Interviewer: The surface this binder covers combines an exposed loop, a short strand and one face of a helix on a PemK/MazF family toxin from a type II toxin-antitoxin system of Actinomycetota. The design is an 86-residue minibinder.

The target sequence is: MRTVVTRGSVYWIDLDKRRPCVVVSSPEVLGVDVWQTHVVPLSSNINRAGLAGNIALEATVTGLSKDAVAVPLGLELIDRGWLVDRTGPLPPALLDAIDDSVRAVLGL

The starting binder is: METEEERLEREFVESYMDAALTQYRVGEKVGDAEKAVENFAEVVRRALARDPEKREIAAKFGIRTEEEFVEYFRRWLAERRRLGLN

How do they meet?

Designer: The binder's first helix lies along the target's strand around Ala56, while its second reaches the target's loop at Gly50 and helix at Asp100. All structures and binding effects here come from computational prediction, with no laboratory measurement behind them. Each variant edits the binder and is compared with the working design, the best so far.

Interviewer: If you tried arginine 25 to lysine, what would you anticipate for binding?

Designer: Essentially no predicted change, so arginine stays. Both side chains rest against the target's Glu58, but only arginine forms a salt bridge with it. That bridge appears dispensable, though a new contact between binder Val26 and target Asp67 might compensate.

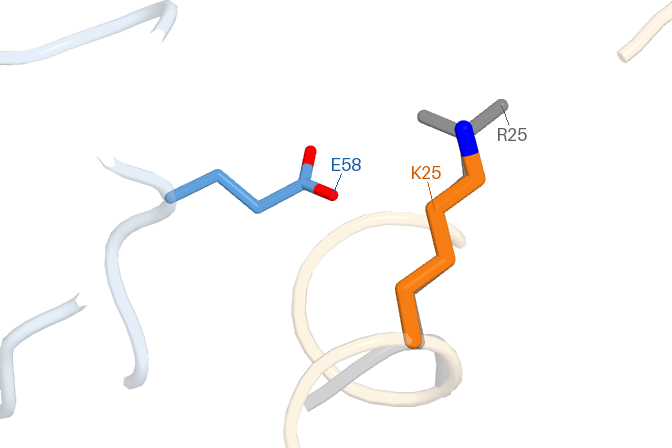
Arginine 25 to lysine beside target Glu58, with the old side chain gray, the new one orange and the target blue. In every panel, a dashed line is a polar contact in that particular model; the text goes by what most predictions agree on, which may be fewer bonds.

Interviewer: I'm thinking about aspartate 32 to arginine. Worth it?

Designer: Probably, yes. A large gain in binding is predicted, and this becomes the working design. Aspartate has no lasting contact, whereas arginine hydrogen-bonds to the backbone of target Asn47 and Ala49 and lies against Gly50. Backbone carbonyls tend to welcome a donor and disfavor a nearby acid. Elsewhere, binder Thr22 gains a hydrogen bond to target Glu58, while binder Arg25, Val43 and Ala47 lose some contact.

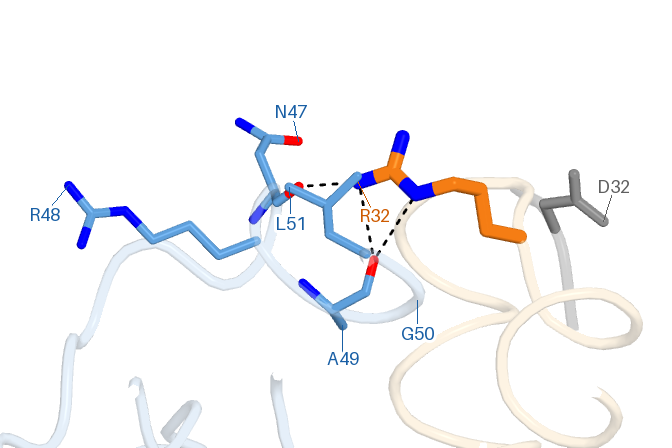
Aspartate 32 to arginine, with target Asn47, Ala49 and Gly50.

Interviewer: Does arginine 32 to tyrosine weaken or strengthen the grip?

Designer: It weakens the predicted grip, so arginine remains. Tyrosine still covers target Gly50 but loses the backbone hydrogen bonds, while binder Asn39 picks up target Ala52. A rigid ring may suit this loop less well.

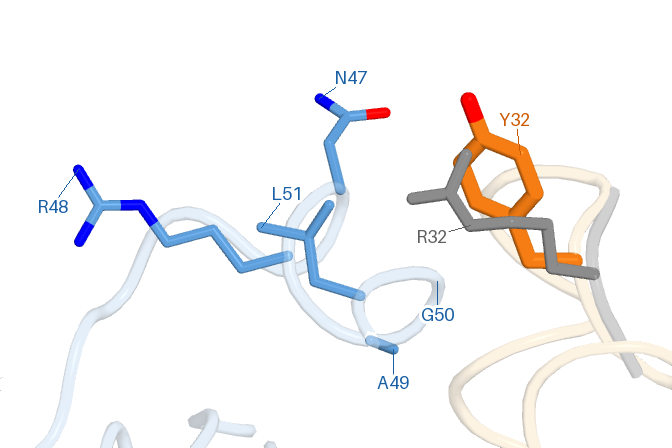
Arginine 32 to tyrosine beside the target stretch from Asn47 to Leu51.

Interviewer: Summarise the binding consequence of lysine 29 to glycine.

Designer: Reduced binding is predicted, and lysine is kept. It leans on the target's Ile46 and forms a salt bridge with Asp67, and glycine does neither. Binder Val30 also loses touch with target Asn47. The missing contacts probably explain the decline, and glycine may loosen the helix too.

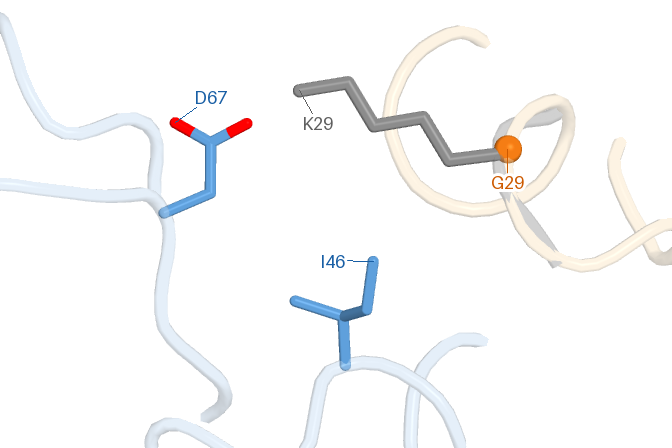
Lysine 29 to glycine, with target Ile46 and Asp67.

Interviewer: What would you expect from lysine 35 to arginine?

Designer: Essentially no change in modelled binding, so the edit is left out. Either side chain only grazes target Gly50, which seems to leave arginine's extra hydrogen-bond donors little to do.

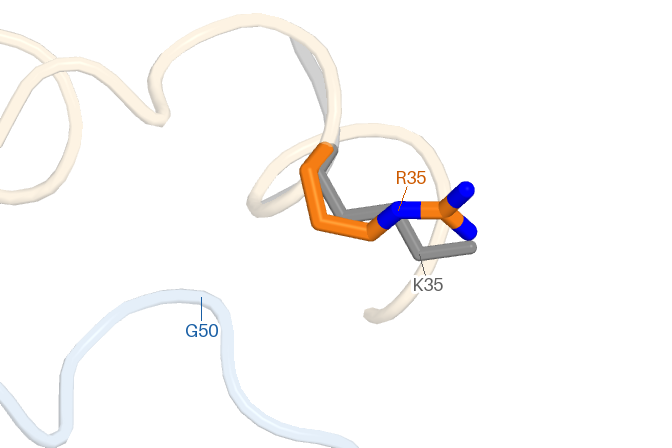
Lysine 35 to arginine near target Gly50.

Interviewer: Is threonine 22 to isoleucine worth making?

Designer: Probably, yes. Binding is predicted to improve, and the edit is carried forward. Threonine touches target Leu57 and Glu58, hydrogen-bonding to the latter. Isoleucine gives up that bond but keeps both neighbours and adds target Ala56 and Val61. Covering more of this nonpolar patch apparently outweighs the lost bond.

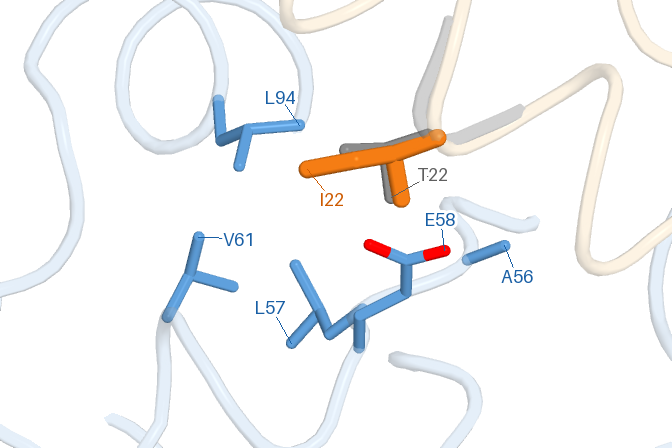
Threonine 22 to isoleucine, with target Ala56, Leu57, Glu58 and Val61.

Interviewer: Would isoleucine 22 to valine tighten or loosen the hold?

Designer: Loosen it, by prediction, so isoleucine stays. Valine keeps target Leu57 and Glu58 but no longer reaches Ala56 or Val61. Both side chains are branched and hydrophobic, which suggests that isoleucine's extra carbon supplies useful reach.

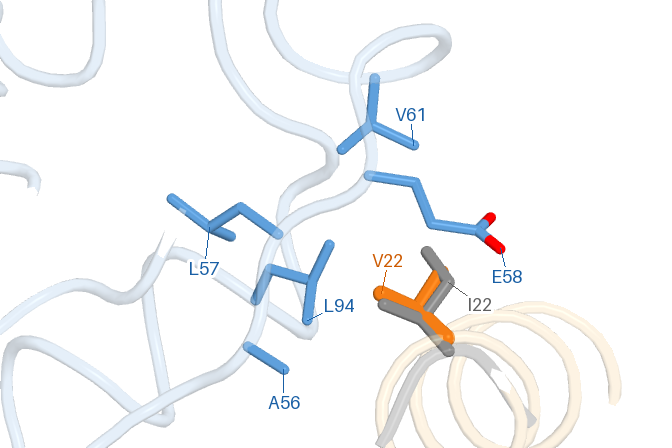
Isoleucine 22 to valine beside target Ala56, Leu57, Glu58 and Val61.

Interviewer: Sum up what arginine 32 to threonine does to binding.

Designer: Predicted binding is about the same, and the working design keeps arginine. Threonine sits against target Gly50 without the backbone bonds to Asn47 and Ala49, and binder Asn39 gains contact with target Ala52. So those bonds look optional, and arginine's advantage over aspartate may owe much to removing the acid. Tyrosine makes the same contacts as threonine yet fares worse, a difference the contacts don't explain.

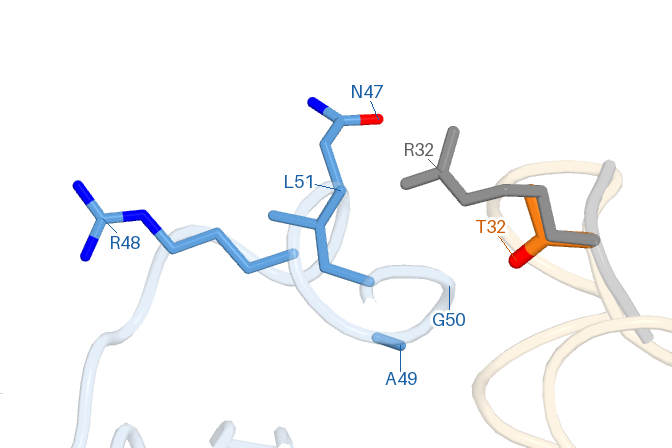
Arginine 32 to threonine, with target Asn47, Ala49 and Gly50.

Interviewer: If you tried valine 43 to phenylalanine, what would you anticipate?

Designer: Essentially unchanged binding in the prediction, so the edit isn't adopted. Valine meets target Ala97 and Asp100, and the ring extends that to Gly53, Ile55 and Ser101. There seems to be room here, but filling it is not enough.

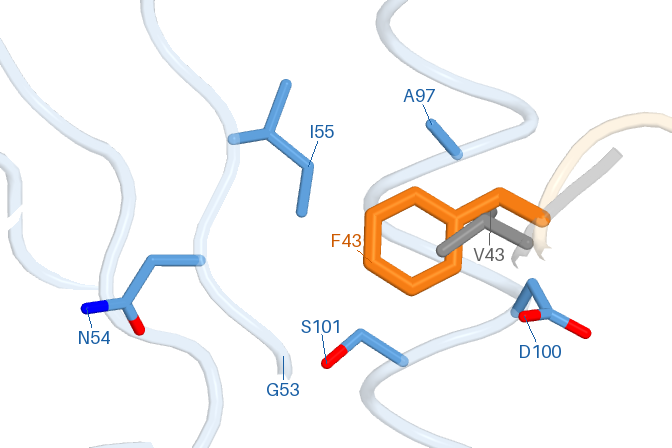
Valine 43 to phenylalanine among target Gly53, Ile55, Ala97, Asp100 and Ser101.

Interviewer: How about isoleucine 22 to lysine? Worth it?

Designer: Probably not; binding is predicted to fall sharply, and isoleucine is retained. Lysine touches target Glu58 and Val61 but loses Ala56 and Leu57, with no salt bridge in return. Binder Arg25 and Val26 gain contact with target Glu58 and Asp67, respectively, without rescuing it. The likely cost is poorer packing plus a charge on a largely nonpolar patch.

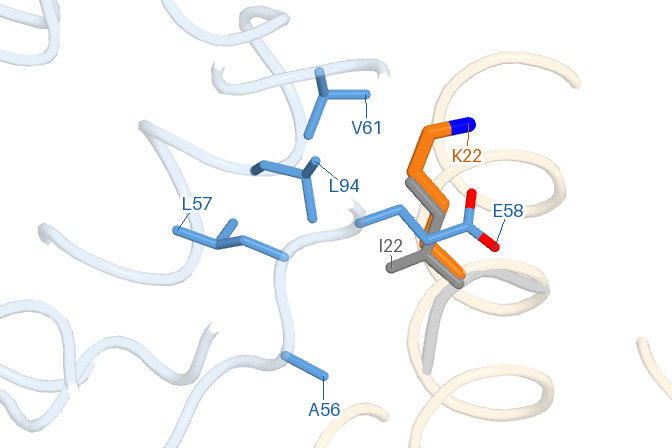
Isoleucine 22 to lysine, with target Ala56, Leu57, Glu58 and Val61.

Interviewer: Does valine 26 to isoleucine weaken or strengthen the grip?

Designer: Neither; the computed grip is essentially unchanged, so valine stays. It already rests on target Ile46 and Ala56, and isoleucine adds Leu57, Glu58 and Asp67. The contacts don't show why an extra carbon helps at binder position 22 but not here.

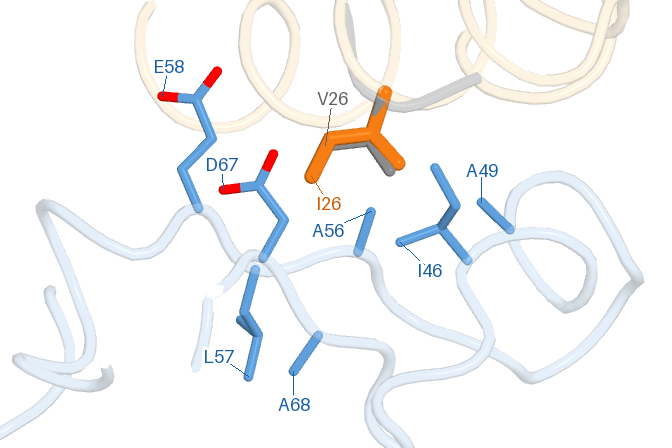
Valine 26 to isoleucine among target Ile46, Ala56, Leu57, Glu58 and Asp67.

Interviewer: What is the binding consequence of glutamine 23 to histidine?

Designer: Greatly reduced binding is predicted, so glutamine is kept. Both side chains touch target Ala56 and hydrogen-bond to its backbone, leaving no clear local explanation. Farther off, binder Arg32 loses its bond to target Ala49, while binder Val26, Lys35 and Asn39 gain contacts with target Asp67, Gly50 and Leu51, respectively. The ring might shift how the binder sits, but that is tentative.

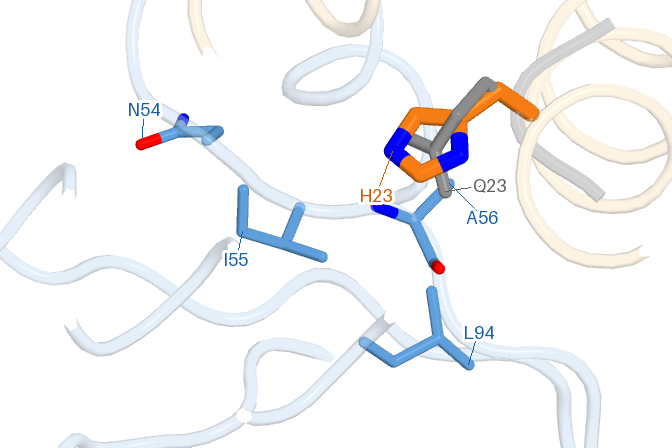
Glutamine 23 to histidine beside target Asn54, Ile55, Ala56 and Leu94.

Interviewer: What outcome would you expect from asparagine 39 to aspartate?

Designer: A decline in predicted binding, so asparagine remains. Its amide hydrogen-bonds to the backbone of target Gly50, whereas aspartate merely brushes Gly50, Leu51 and Ala52. The shapes are similar, so the likely cause is trading a hydrogen-bond donor for a negative charge.

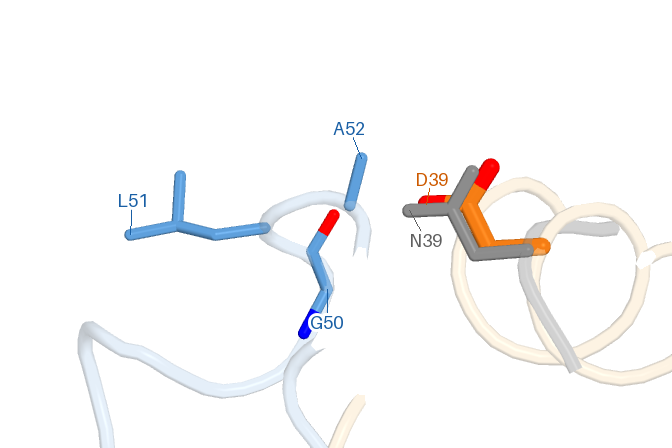
Asparagine 39 to aspartate, with target Gly50, Leu51 and Ala52.

Interviewer: I'm considering valine 43 to lysine. Is it worthwhile?

Designer: Probably, yes. A gain in binding is predicted, and lysine joins the working design. It keeps valine's contacts with target Ala97 and Asp100, reaches Gly53 and Ile55, and forms a salt bridge with Asp100 and a hydrogen bond to Ser101. Phenylalanine covers similar ground without benefit, which points to the charged tip.

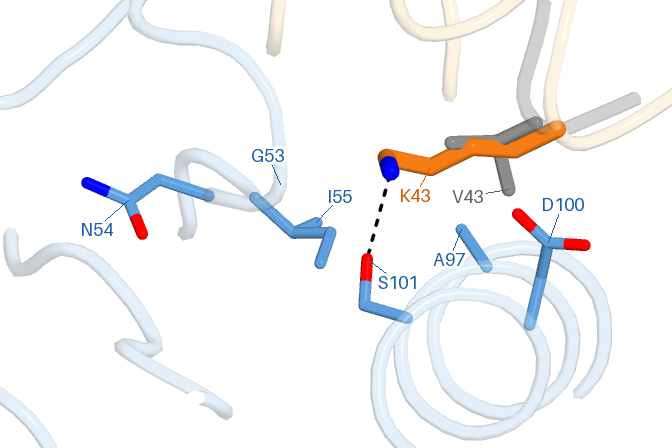
Valine 43 to lysine among target Gly53, Ile55, Ala97, Asp100 and Ser101.

Interviewer: Would lysine 35 to glutamate strengthen or weaken the hold?

Designer: Neither, as modelled, so lysine stays. Both side chains only skim target Gly50, and this position seems indifferent to the sign of its charge. Binder Lys43 loses its hydrogen bond to target Ser101, suggesting that bond matters little.

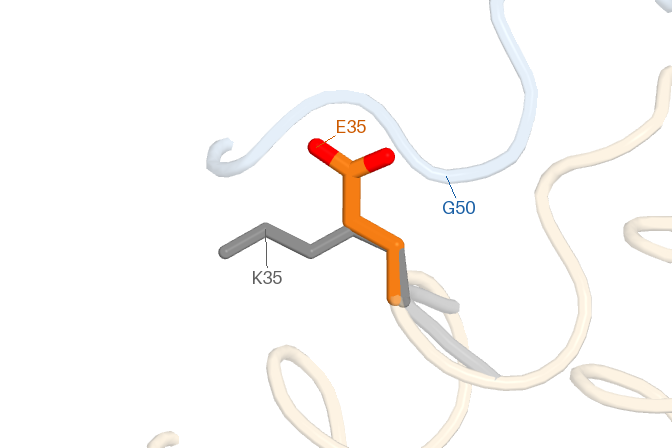
Lysine 35 to glutamate near target Gly50.

Interviewer: Summarise the effect of alanine 47 to isoleucine.

Designer: Enhanced binding is predicted, and the edit is carried forward. In the working design, alanine has no persistent contact, while isoleucine settles against target Asp96 and Asp100. Even acidic residues have carbon atoms to rest on, and the larger side chain probably fills a gap along that helix.

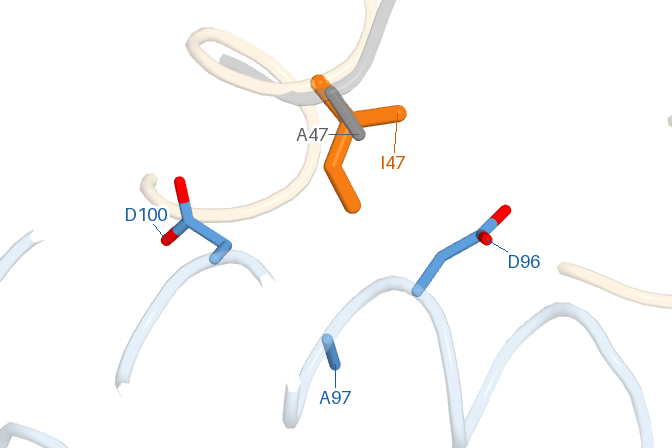
Alanine 47 to isoleucine, with target Asp96, Ala97 and Asp100.

Interviewer: Which design comes out best overall?

Designer: The one combining aspartate 32 to arginine, threonine 22 to isoleucine, valine 43 to lysine and alanine 47 to isoleucine. It is predicted to bind far better than the start, and its interface is modelled with confidence.

Its sequence is: METEEERLEREFVESYMDAALIQYRVGEKVGRAEKAVENFAEKVRRILARDPEKREIAAKFGIRTEEEFVEYFRRWLAERRRLGLN

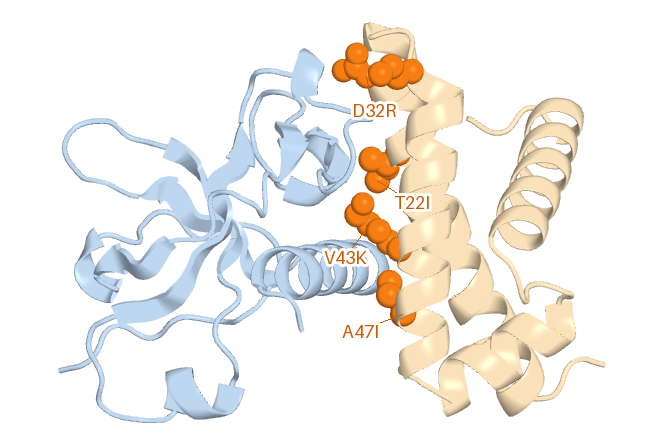
The whole final complex, with the target pale blue, the binder pale orange and side chains that differ from the start as orange spheres.

Interviewer: So what does this target want from a binder?

Designer: Along the target's strand, the predictions favor a hydrophobic side chain with isoleucine's reach at binder position 22, and glutamine at 23 against the backbone of target Ala56. Nearby, they favor binder Lys29 spanning target Ile46 and Asp67. At the loop, they favor a neutral donor, asparagine, at binder position 39, and arginine or threonine at 32.

On the target's acidic helix, they favor a long, positively charged side chain at binder position 43 and nonpolar bulk at 47. Binder Arg46 and Arg50 also pair with target Asp100, and binder Tyr16 and Lys54 engage target Asp96, though no variant tests their importance.

The predictions argue against lysine or a shorter side chain at binder position 22, histidine at 23, glycine at 29, tyrosine at 32, and aspartate at 32 or 39. Position 35 tolerates either charge, and extra bulk alone at 26 or 43 brings no expected gain.